Designing an antibody against an ABM domain-containing protein

The target was an ABM domain-containing protein from the Bacillaceae, and the binder was an antibody Fv, with a heavy chain (HC) and a light chain (LC), each numbered sequentially.

The target sequence: MIQMIVQYEVKQNLLSQYHETIDIISSMLPDFEADMFSCSQSEERNIFIESFYVPTEAHYHALKKMRLSRNHSVFGILEDFVPGGLERIGFMAIKQKR

The starting design: VH: DVQLQESGPSLVKPSQTLSLTCSVTGDSVSRLDWSWIRKFPGNRLEYMGYVAIFGKIRYNPSLKSRISITRDTSKNQYYLDLNSVTTEDTATYYCANNGLVYWGQGTLVTVSA VL: DIVLTQSPATLSVTPGNSVSLSCRASQSVGSFVHWYQQKSHESPRLLIKAASFRESGIPSRFSGSGSGTDFTLSINSVETEDFGMYFCQQVYQKIPTFGGGTKLEIK

This is the structural model for those sequences.
């Protein structure tokens, strides 16, 4: 079980559209066997942190690759929301002790 | 980068099953989401369904239980089966990635007695 | 089921003039409408993502606007290469739906 963390800044003028986008992103995660989605915003800036769980490192790497693709119909939208584009998105995998 | 090509029969009789293959090159069929779309005479487009990266499948409700989408990772292919076809299923069938950026050339399938 | 209604069905225009194409959703889809161009005997081509964001490589004469239920694709100074079919698509639902299309033809 891997906790996947996805972190990025969102442009100030696009926060309303971002909130709609994150709702759709959360609804798609079951297609990737992801579960327990949450998203929080940092207090200082428009930095958003997604957290969810995937079964394996292979799931993590596949989702990371997909989140970096401007060609995905939903994930690619973040290219326009994130200052500097998708390559500025941070990813972390946290292995769960079991 | 990614190329898709549809293959299958161009003529199918009513009540039969329409079966198409999409061959993918330039990426693994197991690493992206893959879709089937069709264009009817008169230029109406219909999104038929997709298979997600880890095998989750979603179908257009209008196709109900007639549609099946499967994949074979060893051949780097995915498939469409549409059961109990009628002349109203005559269309150009496209395979595409879920973002609809990469499309096949399309294959015309005519359903006729 | 979300229905997208495009109007007009056919739009005749002299090259150099500007046009607007309408897409109306049967219920709110936020900003989650994509626009596609399809020329004769070609596969569809993505133009606009999420109502207003031009896809890479799309000329600046194409622009999109709208949210909720009413969406517009604008083409400023139509060129001869722009003639063909234009489709809107909602990506709000897991199974997207397309509008019926607008044919852009030379006047």
């Amino acid at each position: 079980m891997i906790q996947m963390i996805v972190q990025y800044e969102v442009k100030q003028n696009l926060l309303s559209q971002y909130h709609e986008t994150i709702d759709i992103i959360s609804s798609m995660l079951p297609d990737f066997e992801a579960d327990m989605f949450s998203c929080s915003q940092s207090e200082e800036r428009n930095i958003f942190i997604e957290s969810f769980y995937v079964p394996t490192e292979a799931h993590y790497h596949a989702l990371k690759k997909m989140r970096l693709s401007r060609n995905h119909s939903v994930f690619g939208i973040l290219e326009d929301f994130v200052p500097g584009g998708l390559e500025r998105i941070g990813f972390m995998a946290i292995k769960q002790k079991r | 980068d990614v190329q898709l090509q549809e293959s299958g029969p161009s003529l199918v009789k009513p009540s039969q099953t329409l079966s198409l293959t999409c061959s993918v090159t330039g990426d693994s069929v197991s690493r992206l989401d893959w879709s089937w779309i069709r264009k009817f005479p008169g230029n109406r487009l219909e999104y038929m369904g997709y298979v997600a990266i880890f095998g989750k499948i979603r179908y257009n409700p209008s196709l109900k239980s007639r549609i099946s989408i499967t994949r074979d990772t060893s051949k780097n292919q995915y498939y469409l089966d549409l059961n109990s076809v009628t002349t109203e299923d005559t269309a150009t069938y496209y395979c595409a990635n879920n973002g609809l950026v990469y499309w096949g050339q399309g294959t015309l399938v005519t359903v006729s007695a | 089921d979300i229905v997208l209604t495009q109007s007009p069905a056919t739009l005749s225009v002299t090259p150099g003039n500007s046009v607007s194409l309408s897409c109306r959703a049967s219920q709110s889809v936020g900003s989650f409408v994509h626009w596609y161009q399809q020329k004769s005997h070609e596969s569809p081509r993505l133009l606009i993502k999420a109502a207003s964001f031009r896809e890479s490589g799309i000329p600046s004469r194409f622009s999109g606007s709208g949210s909720g239920t009413d969406f517009t694709l604008s083409i400023n100074s139509v060129e001869t290469e722009d003639f063909g079919m234009y489709f809107c698509q909602q990506v709000y639902q897991k199974i997207p739906t397309f509008g019926g299309g607008t044919k852009l033809e030379i006047k």

The site was largely helical. One stretch of the target carried Gln17, Glu20, Ile24, Asp31 and Phe32, and another His59, Ala62, Lys65 and Met66. A loop from Arg70 to Ser73 then led into a helix bearing Ile77, Asp80 and Phe81. Every structure and outcome here was computed, by predicting the complex and assessing its interface, and none was measured. Each step modified the working design, meaning the best design up to that point.

We began in CDR-H2 with HC F54A. The phenylalanine had rested against the target's Phe32, Glu33, His59 and Ala62. Compared with the starting design, the variant showed a predicted loss of affinity. It could not be placed on the target with confidence, so its contacts were unknown. Presumably a methyl group was too small to cover the patch that the ring had occupied. Phe54 stayed.

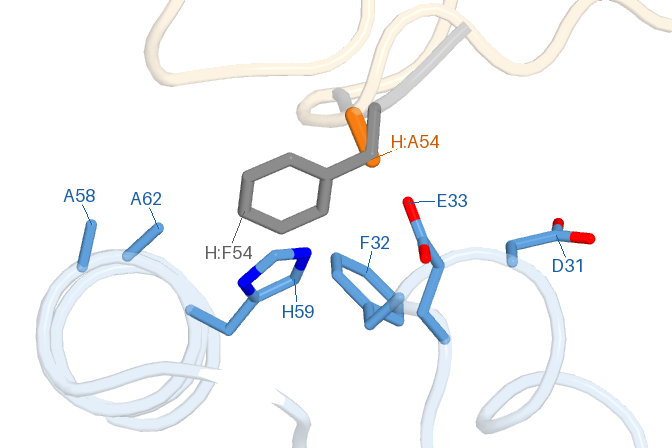
HC F54A is shown near target Phe32, Glu33, His59 and Ala62, with the old side chain gray, the new one orange and target residues blue. These views use one predicted model apiece and draw its polar contacts as dashes; the description keeps to bonds found in a majority of the models.

The next step combined HC R31S in CDR-H1 with HC V101Y in CDR-H3. The arginine had sat near the target's Lys65, positive charge beside positive charge, and the valine had touched target Asn71. Against the working design, this variant was predicted to be the stronger binder. The serine only grazed Lys65 and Met66, while the tyrosine kept the Asn71 contact and added a hydrogen bond to target Arg70. Relief of repulsion and a longer reach into the loop could each have helped, and we could not divide the credit. Both substitutions were carried forward.

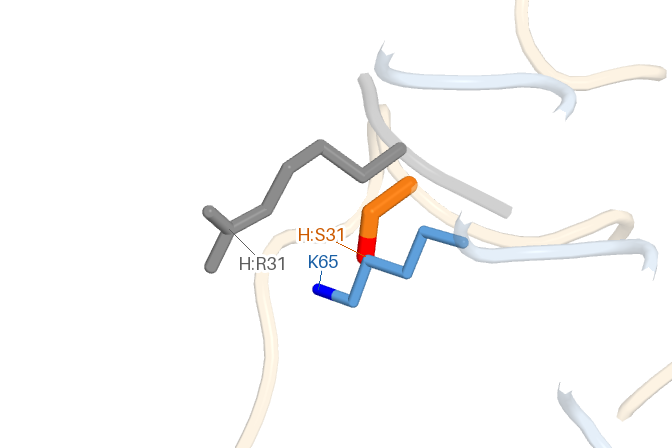
HC R31S is shown beside target Lys65.

Then came HC G99L, in CDR-H3, where the glycine had brushed the target's Asn71, His72 and Ser73. Introducing leucine sharply lowered the predicted affinity, and no reliable bound arrangement emerged. Glycine fits tight spaces and allows backbone angles that other residues resist, so leucine may have crowded the target loop or distorted the CDR. We kept the glycine.

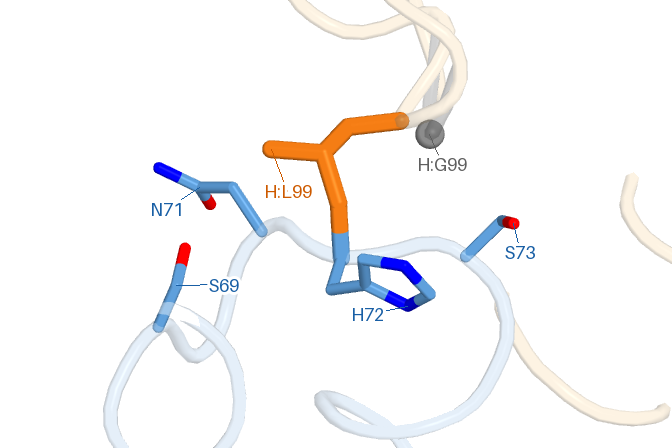
HC G99L is shown with target Ser69, Asn71, His72 and Ser73.

HC Y50F removed a CDR-H2 hydroxyl that had hydrogen-bonded to the target's Asp31. With this substitution, the modelled association seemed to hold. The phenylalanine made no consistent target contact, but LC Lys94 gained a salt bridge to Asp31. That aspartate had several partners within reach, which may have made one hydrogen bond expendable. The working design was unchanged.

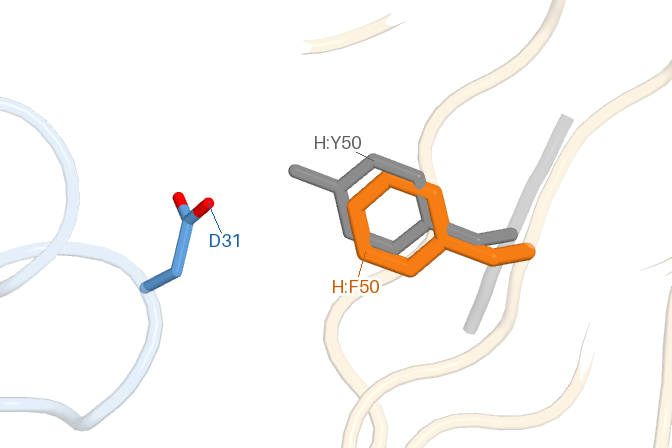
HC Y50F is shown beside target Asp31.

On the light chain, LC F32R replaced a CDR-L1 ring that had lain across the target's Glu20, Thr21, Ile24 and Ile77. The substitution seemed to diminish the computed affinity greatly, and the model could not settle on a convincing complex. Although Glu20 offered an opposite charge, the two isoleucines made this a greasy surface, probably a costly place to bury an arginine. The phenylalanine was retained.

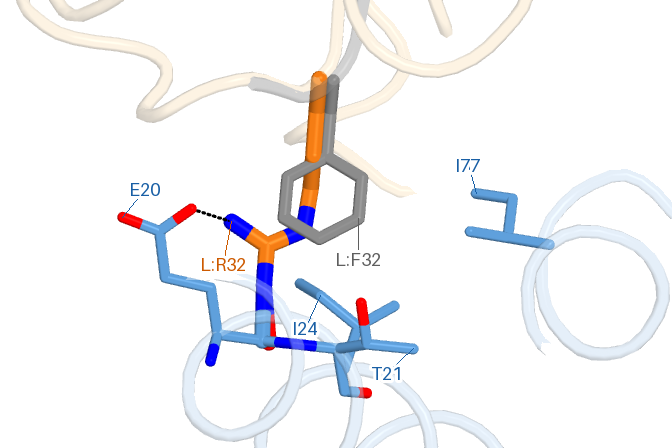
LC F32R is shown with target Glu20, Thr21, Ile24 and Ile77.

Next, HC F54R was paired with LC G30A. The phenylalanine had been covering target Phe32, His59 and Ala62, and the glycine, in CDR-L1, had scarcely reached target Glu20. Predicted binding after these substitutions was weaker. The arginine touched and hydrogen-bonded to His59 but gave up Phe32 and Ala62, while the alanine settled against Glu20. Given the earlier result at HC position 54, lost hydrophobic contact was the likelier cause, though the pair did not isolate it. Neither was kept.

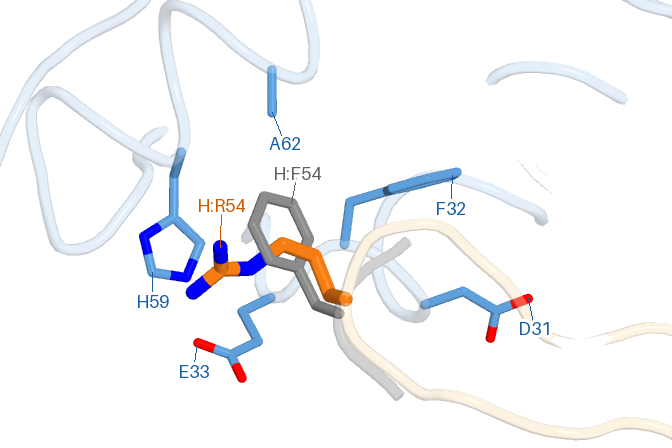
HC F54R is shown with target Asp31, Phe32, Glu33, His59 and Ala62.

LC G30K changed that same glycine at the edge of the target's Glu20. In comparison to the working design, the binder carrying it showed a predicted gain in affinity. Lysine lay against Glu20, supplying contact that glycine could not. Its positive charge may also have suited the acidic neighbor, although no salt bridge appeared. This substitution joined the working design.

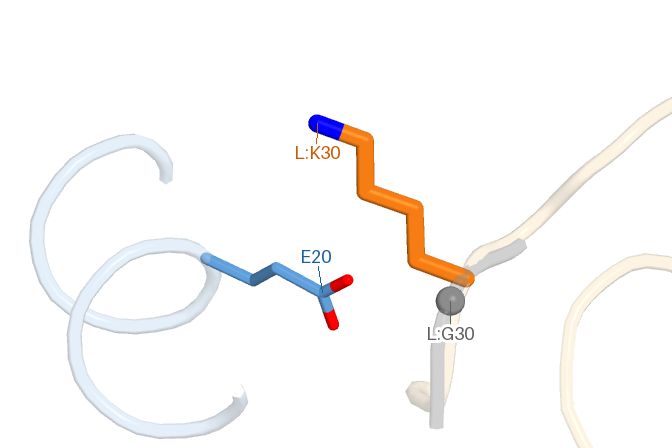
LC G30K is shown beside target Glu20.

Back in CDR-H2, HC R58H replaced an arginine that had formed a salt bridge with target Asp31. By prediction, the variant was about as good a binder as the working design. Histidine touched Asp31 and hydrogen-bonded to it, apparently an adequate replacement. Elsewhere, HC Ser31 lost contact with target Lys65, and LC Lys94 lost a hydrogen bond to the backbone of target Ser27. Arg58 remained.

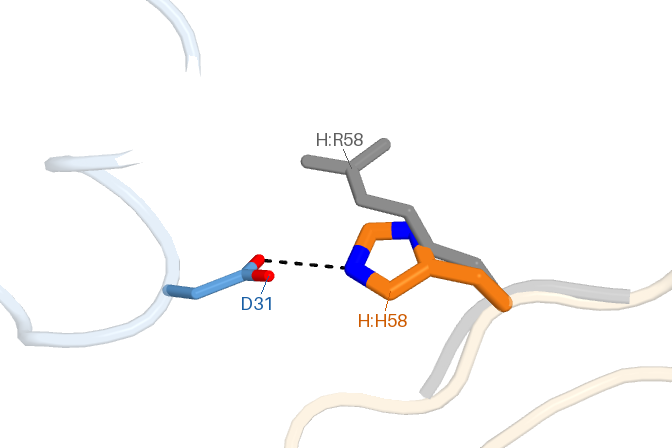
HC R58H is shown beside target Asp31.

LC K49N altered a framework lysine that had made a salt bridge with the target's Asp80. Introducing asparagine lowered the modelled affinity. The shorter, neutral side chain hardly reached target Ile77 and Asp80, and LC Phe53 also lost its contact with target Gln17. The charge pair probably helped hold this side of the interface in place, so even a framework residue could matter. We kept the lysine.

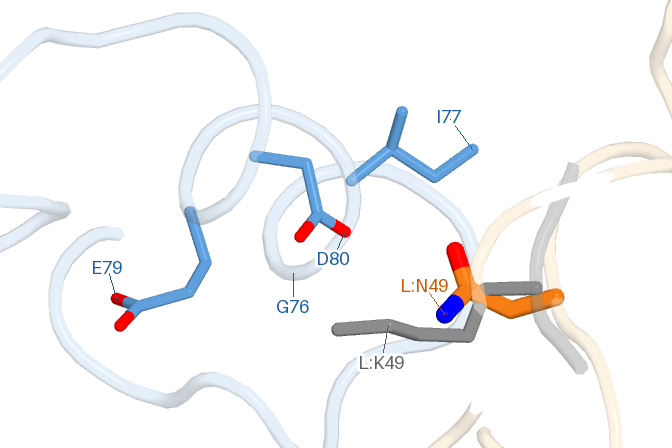
LC K49N is shown with target Gly76, Ile77, Glu79 and Asp80.

The following step brought together HC N97S in CDR-H3 and LC S31T in CDR-L1. The asparagine had hydrogen-bonded to the backbone of target Asn71, and the serine, in the current model, had touched and hydrogen-bonded to target Gln17. With both substitutions, the predicted association appeared much the same. The new HC serine had no lasting target contact, while the threonine preserved both interactions with Gln17. The bond to Asn71 thus looked dispensable, at least in this pairing. Neither substitution was adopted.

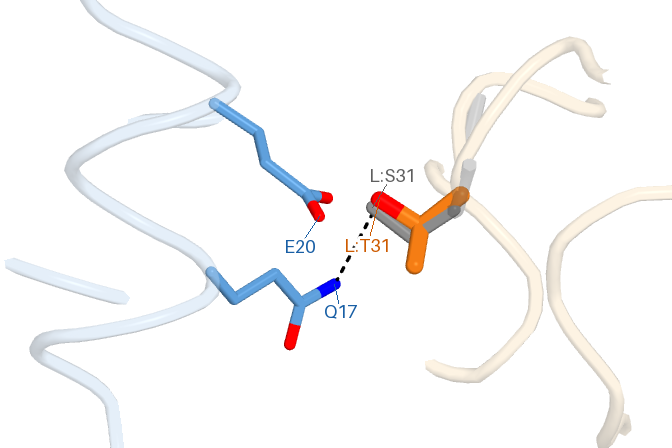
LC S31T is shown with target Gln17 and Glu20.

HC Y50H and HC K56R then changed two CDR-H2 residues around the target's Asp31. The tyrosine had hydrogen-bonded to it, and the lysine had leaned against it. The pair seemed to leave the computed affinity intact. Histidine did not engage the target consistently, whereas arginine kept the contact with Asp31 and added a salt bridge. A loss and a gain may have cancelled, or both may have mattered little. The working design stood.

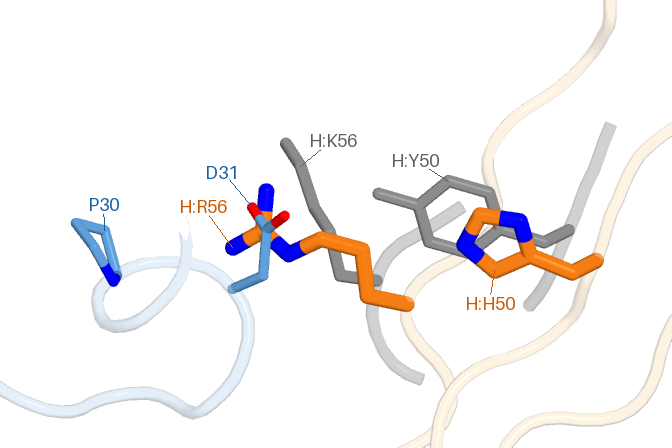
HC K56R and HC Y50H are shown with target Pro30 and Asp31.

LC S31T was also tried alone, again replacing the serine that touched and hydrogen-bonded to target Gln17. Modelled binding afterwards was about the same. Threonine reproduced both contacts, as one might expect of a residue that keeps the hydroxyl, and its extra methyl brought no evident benefit. This also suggested that HC N97S had been close to neutral in the earlier pair. The serine stayed.

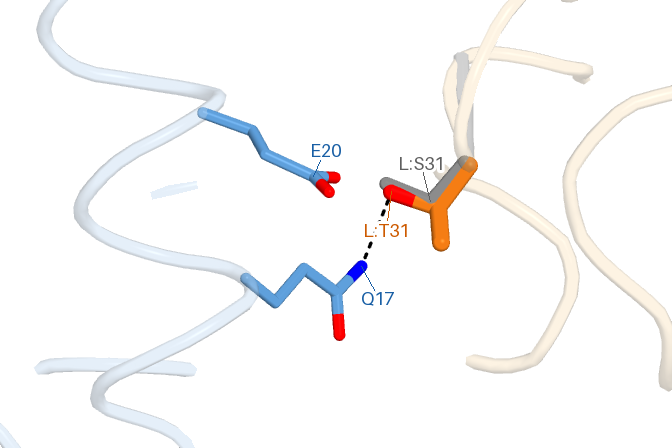
LC S31T, as a single substitution, is shown with target Gln17 and Glu20.

HC Y50F returned, now alongside LC S56N in CDR-L2. The tyrosine had been hydrogen-bonded to target Asp31, and the serine had just skimmed target Arg70. Relative to the working design, this binder showed essentially no change in predicted affinity. The phenylalanine made only faint contact with Asp31, and the asparagine was as marginal to Arg70 as the serine had been. Once more, the tyrosine hydroxyl appeared optional. Neither substitution went forward.

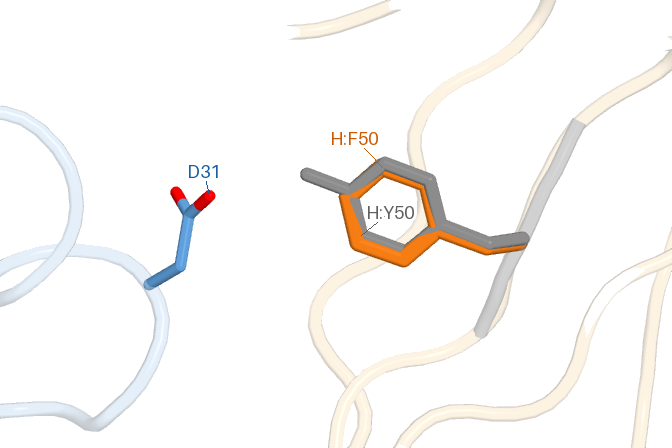
HC Y50F is shown next to target Asp31.

HC F54H exchanged one ring for another at the position contacting target Phe32, Glu33, His59 and Ala62. Versus the working design, the variant was predicted to be the weaker binder. Histidine touched target Asp31 and Phe32 and hydrogen-bonded to the Asp31 backbone, but left His59 and Ala62. HC Lys56 also gained a salt bridge to Asp31, and HC Asn98 a hydrogen bond to target His72. These polar additions apparently did not make up for a large nonpolar ring spanning both helices, a reading that fitted the alanine and arginine variants too. Phe54 was kept.

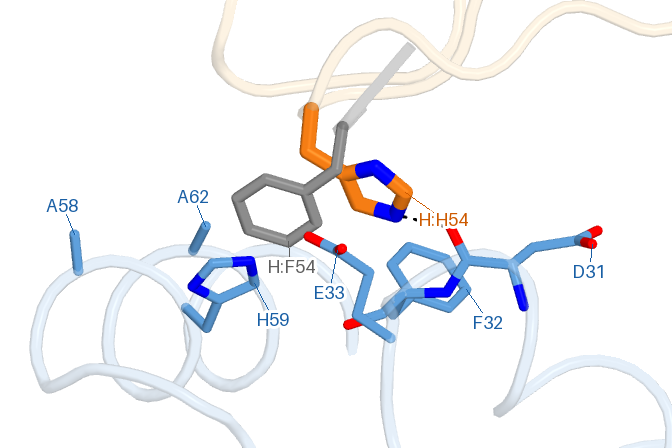
HC F54H is shown with target Asp31, Phe32, Glu33, Ala58, His59 and Ala62.

Nearby in CDR-H2, HC A52L replaced an alanine that by now made only slight contact with target Asp31. Introducing leucine raised the predicted affinity. It pressed against both Asp31 and Phe32 of the target, although HC Ser31 lost its contact with target Lys65. The larger side chain probably filled spare room and extended the hydrophobic cluster that HC Ile53 and Phe54 formed around the target's ring. The leucine entered the working design.

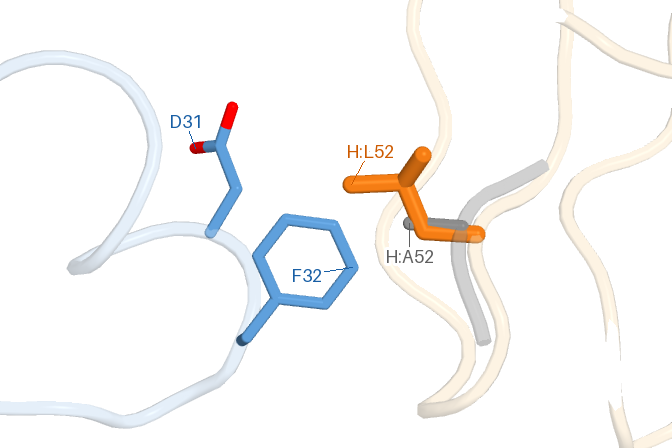
HC A52L is shown with target Asp31 and Phe32.

LC E55N, in CDR-L2, removed a glutamate that had formed a salt bridge with target Arg70. With asparagine there, the computed association seemed about as good as before. The new residue had no persistent target contact. Salt bridges can contribute little when exposed to water, but the contacts alone did not explain why this one could be spared while the one to Asp80 apparently could not. The glutamate remained.

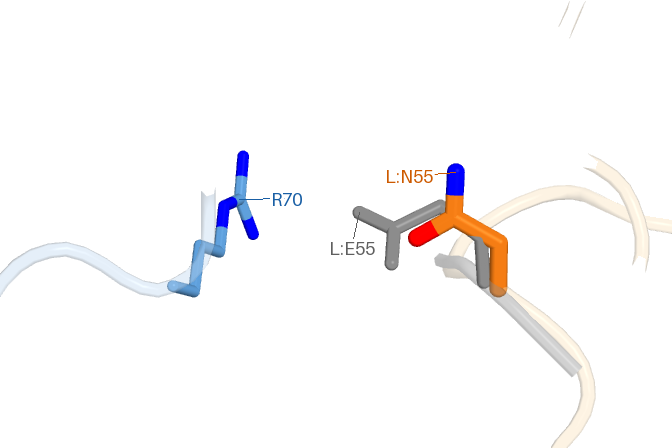
LC E55N is shown beside target Arg70.

The best design overall carried HC R31S, HC A52L, HC V101Y and LC G30K. It was predicted to bind far better than the starting design, with moderate confidence in the modelled interface. In that model HC Tyr101 still touched target Asn71, though its hydrogen bond to Arg70 was no longer seen.

The final design: VH: DVQLQESGPSLVKPSQTLSLTCSVTGDSVSSLDWSWIRKFPGNRLEYMGYVLIFGKIRYNPSLKSRISITRDTSKNQYYLDLNSVTTEDTATYYCANNGLYYWGQGTLVTVSA VL: DIVLTQSPATLSVTPGNSVSLSCRASQSVKSFVHWYQQKSHESPRLLIKAASFRESGIPSRFSGSGSGTDFTLSINSVETEDFGMYFCQQVYQKIPTFGGGTKLEIK

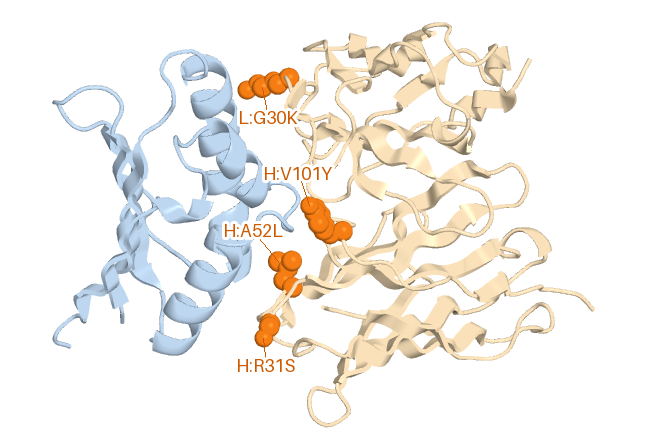
The whole final complex is shown with the target pale blue, the binder pale orange and the side chains that differ from the start as orange spheres.

So what did this target want from a binder? The predictions favored hydrophobic cover on two patches. One was target Phe32, Ala62 and Met66, met by HC Leu52, Ile53 and Phe54. The other was target Ile24 and Ile77, met by LC Phe32. They also favored lysine at LC position 49 opposite target Asp80, lysine at LC position 30 beside target Glu20, and glycine at HC position 99 against the target loop. Serine at HC position 31 and tyrosine at HC position 101 were favored as a pair.

The polar contacts around target Asp31 were more forgiving, as was the salt bridge to target Arg70, and exchanging them brought no predicted gain. What the predictions argued against was shrinking HC Phe54 or making it polar, putting a charge in place of LC Phe32, adding bulk at HC Gly99, and giving up the salt bridge to target Asp80.